Substitutions in a nanobody designed against an LHH domain-containing protein

The target was an LHH domain-containing protein from the Terrabacteria group, possibly a single domain of it. Its site combined strands bearing aromatic and basic side chains, a lysine-bearing loop and nearby helical residues.

Target sequence: MGTGEHGGFGYTSGSGKTKIFTRVWYEGTVTVGGEVRDVSRRVYQRNDIDFGYYDSKTKRTNLQRMMDGDAPIGNDGKPVQLHHILQQESGPMAEVREVTHREYKRTLHGLVGRGNSFRNNPDLVKQYNNFRSAYWKWRAQQHLKKGK

Starting nanobody (VHH) sequence: QVQLVESGGGLVQPGGSLRLSCAASGFTFDDYSMNWVRQPPGKGLEWVSDIIEDPDDATYADSVEGRFTIIRDNDKKMVYLQMTSLKTEDTAVYYCARGIEVISDNGDPDLGYYEGQGTQVTVSS

Predicted complex (target, then binder):
Amino acid sequence: MGTGEHGGFGYTSGSGKTKIFTRVWYEGTVTVGGEVRDVSRRVYQRNDIDFGYYDSKTKRTNLQRMMDGDAPIGNDGKPVQLHHILQQESGPMAEVREVTHREYKRTLHGLVGRGNSFRNNPDLVKQYNNFRSAYWKWRAQQHLKKGK
Amino acid sequence: QVQLVESGGGLVQPGGSLRLSCAASGFTFDDYSMNWVRQPPGKGLEWVSDIIEDPDDATYADSVEGRFTIIRDNDKKMVYLQMTSLKTEDTAVYYCARGIEVISDNGDPDLGYYEGQGTQVTVSS
Repeated sequence: MGTGEHGGFGYTSGSGKTKIFTRVWYEGTVTVGGEVRDVSRRVYQRNDIDFGYYDSKTKRTNLQRMMDGDAPIGNDGKPVQLHHILQQESGPMAEVREVTHREYKRTLHGLVGRGNSFRNNPDLVKQYNNFRSAYWKWRAQQHLKKGK
Repeated sequence: QVQLVESGGGLVQPGGSLRLSCAASGFTFDDYSMNWVRQPPGKGLEWVSDIIEDPDDATYADSVEGRFTIIRDNDKKMVYLQMTSLKTEDTAVYYCARGIEVISDNGDPDLGYYEGQGTQVTVSS
């Protein structure tokens, strides 16, 4: 049994199921307000990103979008979203399709503490936005190393 | 219906050990990532550890790495957290949480988050 860390493209379970994600560890820092912060975290990467897909709206391939720090266009025709699995900044992330939005009662939000969502903290929102841009660039570079 | 039931918490002295258990039901356990999270008194939720469908593939928050071990038993539908070298700052309610569906039947993965009622760990001399 191979790990999903080194490649999950085309992986299919014996029940006709597909391994949607490959888990990786992102290592990196960003600067927020002159302060360097460690934004290293687990990311569940989708195995179905088409790096060669051409987005006619921005006139870029997905690879070029990512090298610019922008999300690739997913197979639903929309930018891929980075989802905080536990709704906690610096927690694990998943790449999800925009149309795959699931609103659920957020017991976790109640347990994180009332009013402590990172989305209400401008400092953490800036940290997340900087991470997101750096992450997409990093993934593009990893693809170029592996796929060239 | 998704259910997660934690147990094994208690009062322990600094330097001590505890093993938390989580019994899972109501979903295809093998297809999901599983997590431990904790809420220290008067603070927000803190991620502790996760483990994907491969039981050898686990990660940990810096504050617990080297001291805590997450274990999953797919046959028994159980997740465990083996805690050693406990510190007073480990005092918290610990929750087992179902993460994302990492293996799917070609549909969209289930992103639903579920957690149990928690089990209290108190580290005090």

Residues were numbered sequentially along each chain, without an antibody scheme. In the starting design, acidic binder residues paired with target Lys17, Lys19 and Arg23, while the binder's long third loop lay against target Ile20, Phe21 and Tyr44. All structures and effects on binding were computed rather than measured. Each round modified the best design so far, and only improvements were carried forward.

The first round changed binder aspartate 57 to tyrosine. Asp57 had rested against target Arg23, forming a salt bridge and a backbone hydrogen bond. The variant was expected to bind more weakly than the starting design. It could not be placed reliably on the target, so loss of the charge pair was only a plausible explanation.

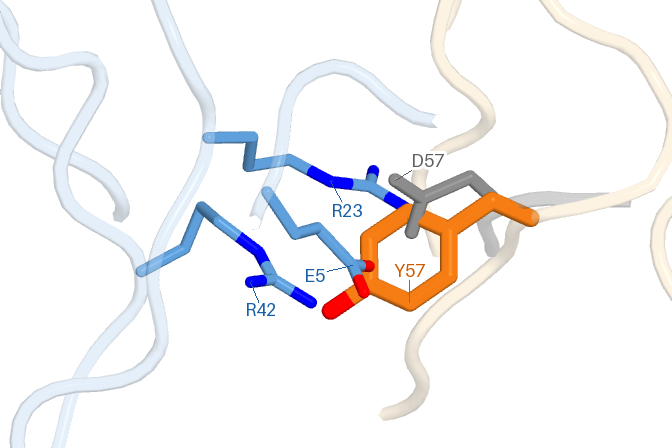
Aspartate 57 to tyrosine, overlaid on the earlier pose, with the old side chain gray, the new one orange and target Glu5, Arg23 and Arg42 blue. Each close-up shows one of several predicted models, with close polar atoms joined by dashes; some don't hold up in repeat predictions, and the text doesn't count them.

Round 2 combined aspartate 57 to phenylalanine with isoleucine 103 to glutamine. Asp57 had paired with target Arg23, and Ile103 had lain against target Lys17 and Lys19. The modelled complex appeared less stable than the starting one. Phe57 still touched Arg23 but formed no salt bridge, while Gln103 hydrogen-bonded to Lys19 and left Lys17. The missing charge fitted both results at position 57, although either substitution could have contributed here.

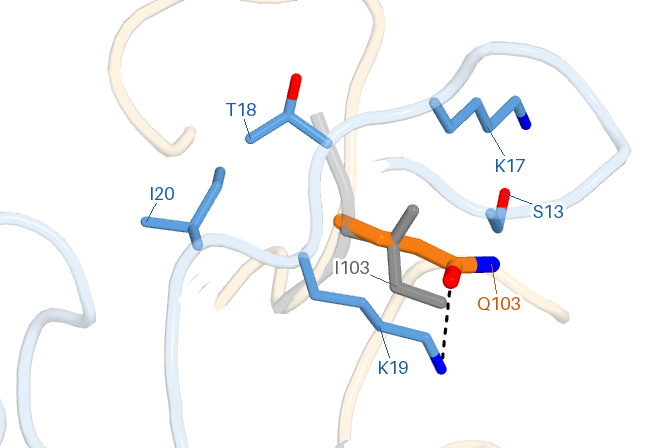
Isoleucine 103 to glutamine, with target Lys17, Thr18, Lys19 and Ile20.

Round 3 changed isoleucine 52 to methionine and aspartate 105 to tyrosine. Ile52 had contacted target Arg23 and Tyr44, and Asp105 target Lys17. The predicted interaction was stronger than that of the starting design, and both substitutions were kept. Met52 retained the same partners, Tyr105 covered target Gly16 as well as Lys17, and binder Asp50 and Thr59 settled against Arg23. A flexible methionine and a broad ring may have improved the fit, but their effects were not separated.

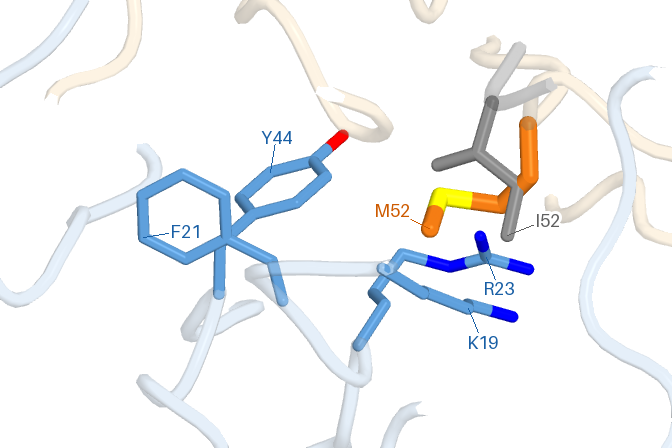
Isoleucine 52 to methionine, with target Lys19, Phe21, Arg23 and Tyr44.

Round 4 changed tyrosine 114 to arginine, at a binder position with no persistent target contact. In the prediction, this binder performed like the best design so far. Arg114 also found no lasting partner, which probably explained why the added charge mattered little.

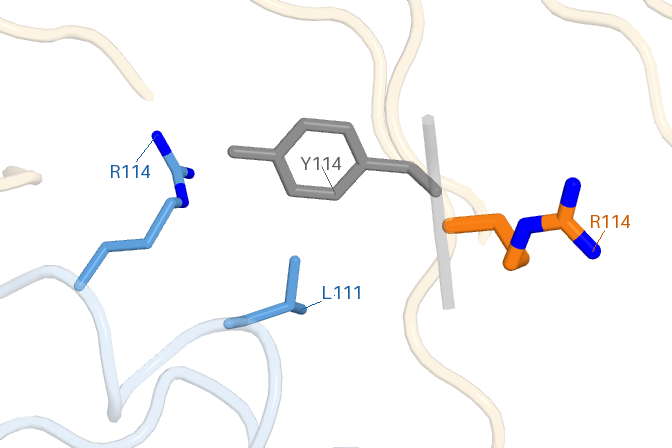
Binder tyrosine 114 to arginine, with the target's Leu111 and Arg114.

Round 5 changed binder leucine 111 to phenylalanine. The leucine had sat against target His83, Val96, Thr100 and Tyr104. The variant was expected to bind about as tightly as the best design so far. The ring reached target Phe21 and Ala94 but gave up His83, suggesting an even exchange of packing.

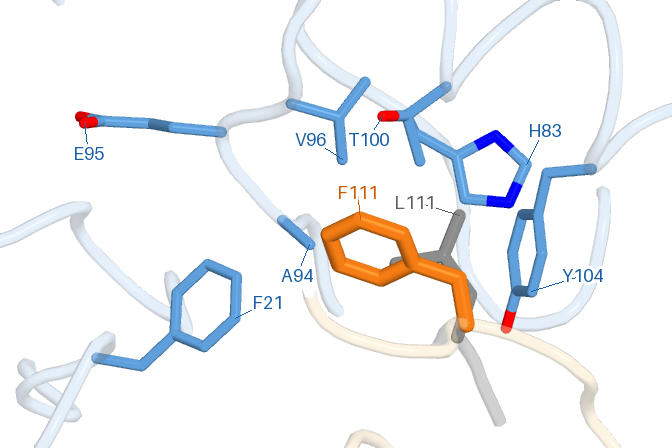
Leucine 111 to phenylalanine, with target Phe21, His83, Ala94, Val96, Thr100 and Tyr104.

Round 6 changed tyrosine 114 to threonine, again replacing a side chain without a steady partner. The computed complex appeared about as stable as that of the best design so far. Thr114 likewise did not engage the target, so this position seemed indifferent to size and charge in this design.

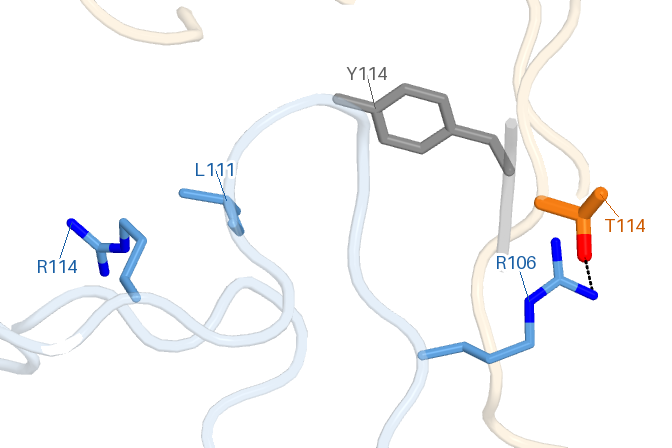
Binder tyrosine 114 to threonine, with target Arg106, Leu111 and Arg114.

Round 7 changed serine 104 to proline. Ser104 had touched target Ile20 and shared a main-chain hydrogen bond with target Thr18. The predicted interaction was weaker than that of the best design so far. Pro104 kept the Ile20 contact but lost the hydrogen bond. Proline lacks an amide hydrogen and restricts the backbone, and either property could have disrupted the pairing.

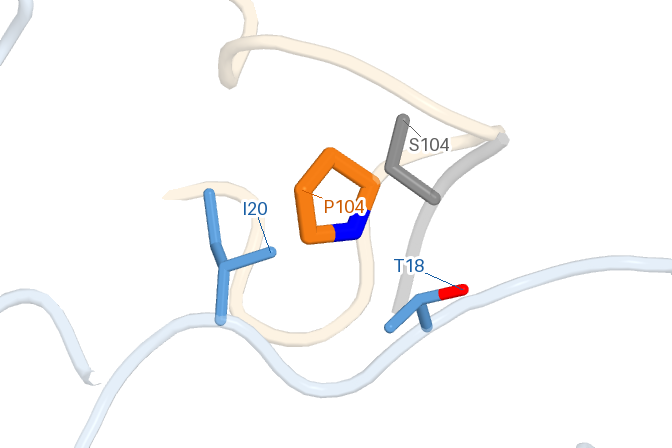
Serine 104 to proline, with target Thr18 and Ile20.

Round 8 changed tyrosine 113 to serine, where the tyrosine had only grazed target Tyr104. This binder was predicted to underperform the best design so far. Ser113 made marginal contact with target Tyr104 and Thr107, and the contacts did not explain the decline.

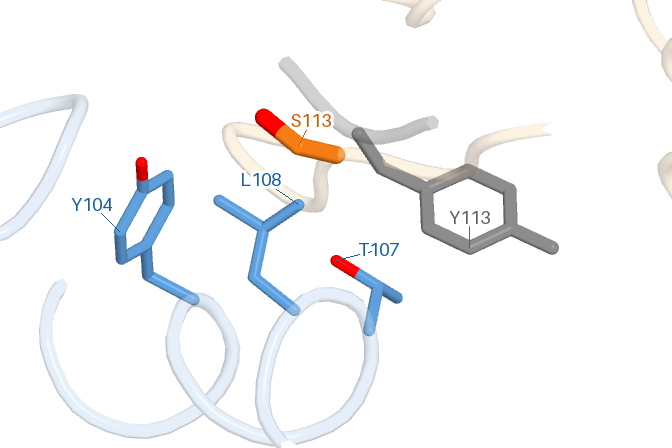
Tyrosine 113 to serine, with target Tyr104, Thr107 and Leu108.

Round 9 changed serine 33 to valine. Ser33 had scarcely reached target Tyr44. The variant was expected to bind far more tightly than the best design so far, and it was carried forward. Val33 packed against Tyr44, and binder Asp57 recovered its backbone hydrogen bond to target Arg23. The small, branched, nonpolar side chain probably filled space beside the aromatic ring that serine had left open.

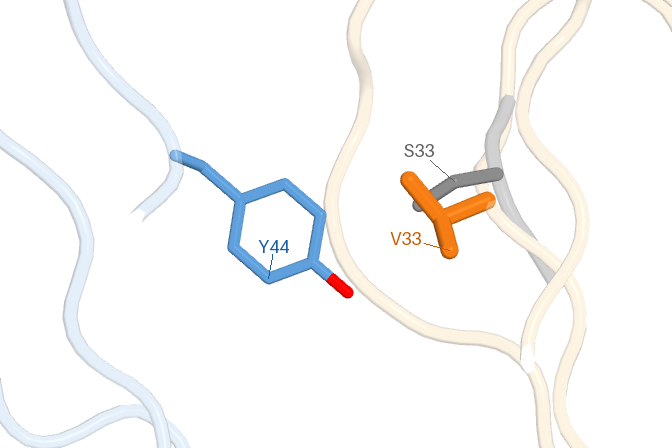
Serine 33 to valine, with target Tyr44.

Round 10 combined binder leucine 111 to valine with glycine 112 to aspartate. The leucine had contacted target His83, Val96, Thr100 and Tyr104, while the glycine had brushed target Tyr104 and Thr107. The modelled complex appeared about as stable as that of the best design so far. Val111 kept the first three contacts, Asp112 took over the packing against Tyr104, and both formed backbone hydrogen bonds to it, perhaps compensating for the shorter side chain at 111.

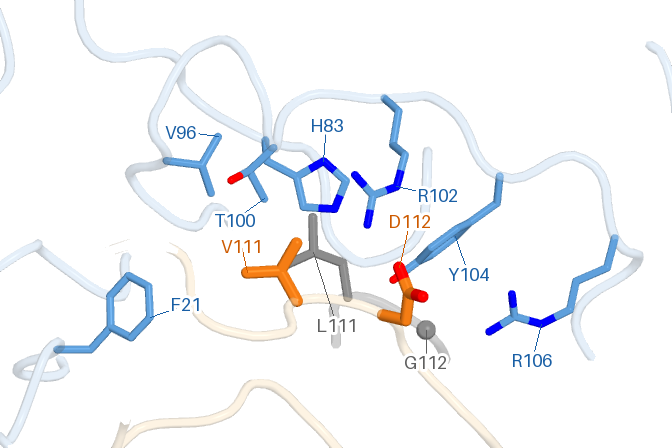
Leucine 111 to valine and glycine 112 to aspartate, with target His83, Val96, Thr100 and Tyr104.

Round 11 changed aspartate 31 to threonine and tyrosine 114 to leucine. Asp31 had formed a salt bridge with target Lys17, and Tyr114 by now lay against target Thr107 and His109. The computed interaction was weaker than that of the best design so far. Neither new residue held a target contact, so the cost could have come from the lost charge pair, the lost ring packing or both.

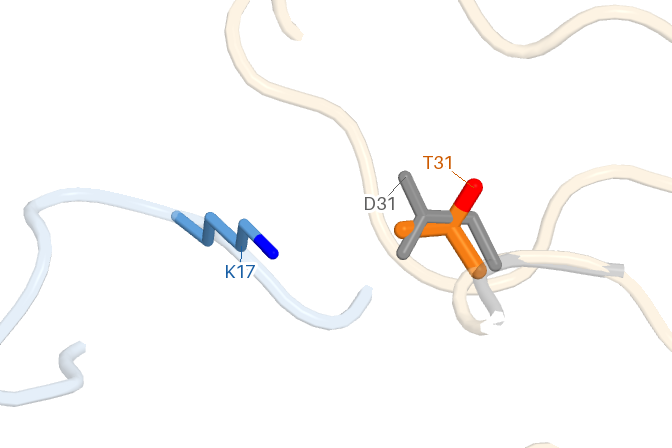
Aspartate 31 to threonine, with target Lys17.

Round 12 changed aspartate 50 to phenylalanine and isoleucine 100 to phenylalanine. Asp50 had formed salt bridges with target Arg23 and Arg42 and a hydrogen bond with target Tyr44, while Ile100 had contacted target Phe21, Tyr44 and Ile85. In the prediction, this binder fell far short of the best design so far. The pose shifted, taking Phe50 to target Leu86 and Pro92, and Phe100 to target Phe21, His83, Ala94 and Val96. Binder Val33 left Tyr44. Loss of the polar network, added bulk or both probably displaced the binder.

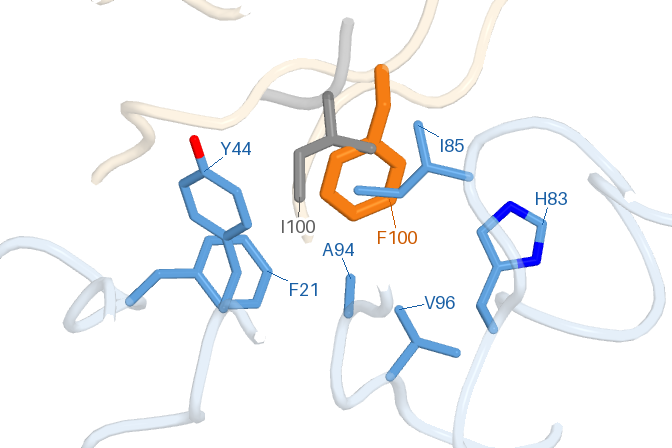
Isoleucine 100 to phenylalanine, with target Phe21, Tyr44, His83, Ile85, Ala94 and Val96.

Round 13 paired aspartate 31 to isoleucine with glycine 112 to valine. Asp31 had bridged to target Lys17, and Gly112 had lightly touched target Tyr104 and Thr107. The variant was expected to bind more weakly than the best design so far. Binder Val112 rested on Thr107, but Ile31 had no steady partner and binder Asp50 lost its salt bridge to target Arg42. The lost charge pairs may have outweighed the hydrogen bonds gained elsewhere.

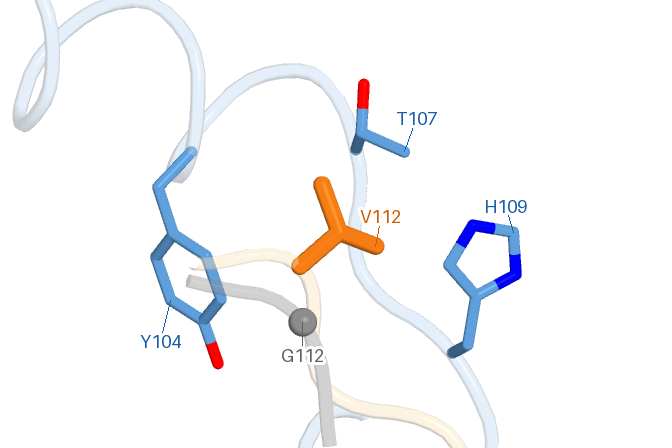
Glycine 112 to valine, with target Tyr104, Thr107 and His109.

Round 14 changed valine 33 to tryptophan and alanine 58 to glutamine. Val33 had packed against target Tyr44, whereas Ala58 had only skimmed target Arg23. The modelled complex appeared far less stable than that of the best design so far. Both new residues kept those partners, but packing was lost between binder Glu53 and target Lys19, binder Val102 and target Phe21, and binder Leu111 and target His83. The large indole may have wedged the surfaces apart, although it was not tested alone.

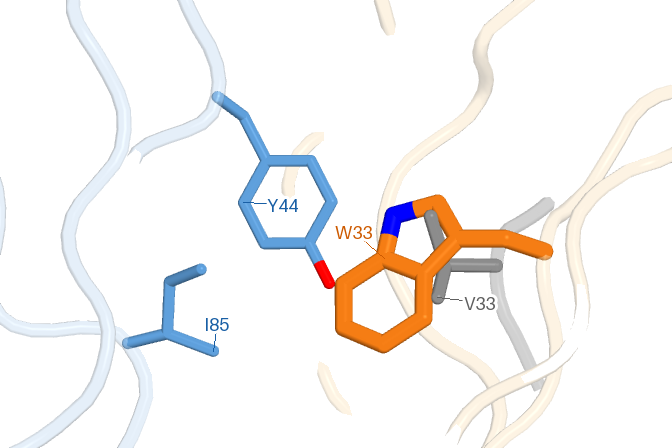
Valine 33 to tryptophan, with target Tyr44 and Ile85.

Round 15 changed serine 104 to glycine. The serine had contacted target Ile20 and paired with the backbone of target Thr18. The predicted interaction roughly matched that of the best design so far. Gly104 lost the Ile20 contact but preserved the hydrogen bond. Together with the proline result, this suggested that the backbone mattered more here than the side chain.

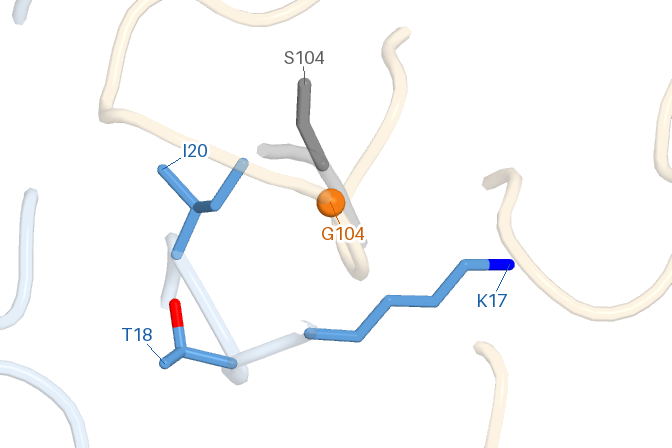
Serine 104 to glycine, with target Lys17, Thr18 and Ile20.

Round 16 changed valine 33 to tyrosine, at the contact with target Tyr44. This binder was predicted to underperform the best design so far by a wide margin. Tyr33 still met Tyr44, but binder Glu53 lost its packing against target Lys19, and binder Asp57 and Thr59 each lost a contact with target Arg23. Across the variants at position 33, serine seemed too small or polar and the aromatic rings too large.

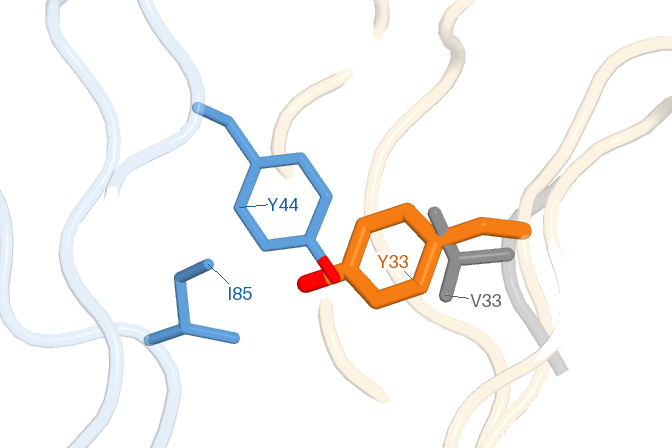
Valine 33 to tyrosine, with target Tyr44 and Ile85.

Round 17 combined aspartate 50 to glutamine with glycine 107 to isoleucine. Asp50 had linked target Arg23, Arg42 and Tyr44, and Gly107 had made a backbone hydrogen bond to target Arg46. The variant was expected to bind far more weakly than the best design so far. Ile107 kept that bond and reached target Arg97, but the binder shifted, Gln50 moved to target Leu86, and binder Asp31 and Val33 lost their partners. Both variants lacking Asp50 had changed pose, suggesting that its charge anchored the binder, although neither isolated the effect.

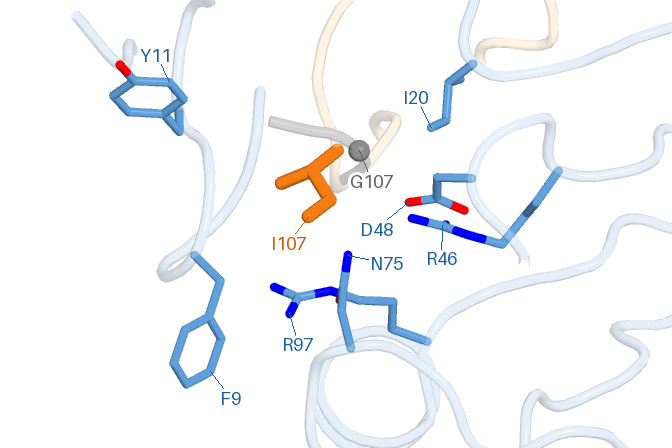
Glycine 107 to isoleucine, with target residues including Ile20, Arg46 and Arg97.

The best design overall came from round 9 and carried serine 33 to valine, isoleucine 52 to methionine and aspartate 105 to tyrosine. It was predicted to bind far better than the starting design, with a confidently modelled interface.

Final sequence: QVQLVESGGGLVQPGGSLRLSCAASGFTFDDYVMNWVRQPPGKGLEWVSDIMEDPDDATYADSVEGRFTIIRDNDKKMVYLQMTSLKTEDTAVYYCARGIEVISYNGDPDLGYYEGQGTQVTVSS

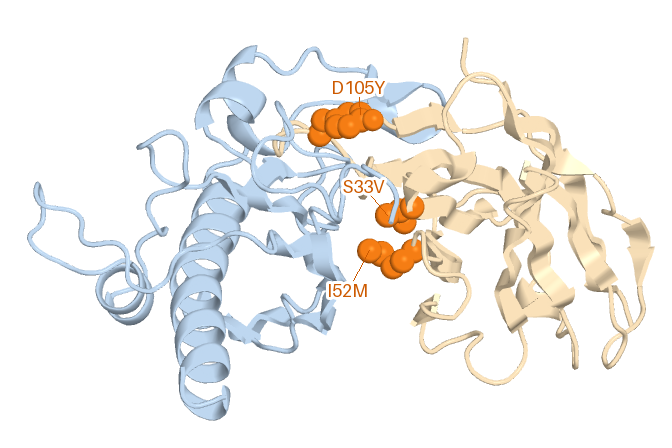
The final complex, with the target pale blue, the binder pale orange and the side chains that differ from the start as orange spheres.

The predictions favored compact nonpolar packing around target Tyr44 and Phe21, bordered by acidic residues facing the target's arginines and lysines. Valine at binder position 33 gave the clearest gain, and it shared Tyr44 with Met52 and Ile100. Met52 and Tyr105 were favored as a pair. Aspartate was preferred at binder position 57, opposite Arg23, and probably at 50, between Arg23 and Arg42, and at 31, opposite Lys17, although the latter two were only changed alongside other residues. Position 104 appeared to need a backbone able to pair with target Thr18, and tyrosine was preferred to serine at 113. Position 111 accepted other hydrophobic side chains, and 114 tolerated change while it lay out of contact. The models argued against aromatic bulk at 33, proline at 104 and removal of the acidic side chains at 31, 50 and 57.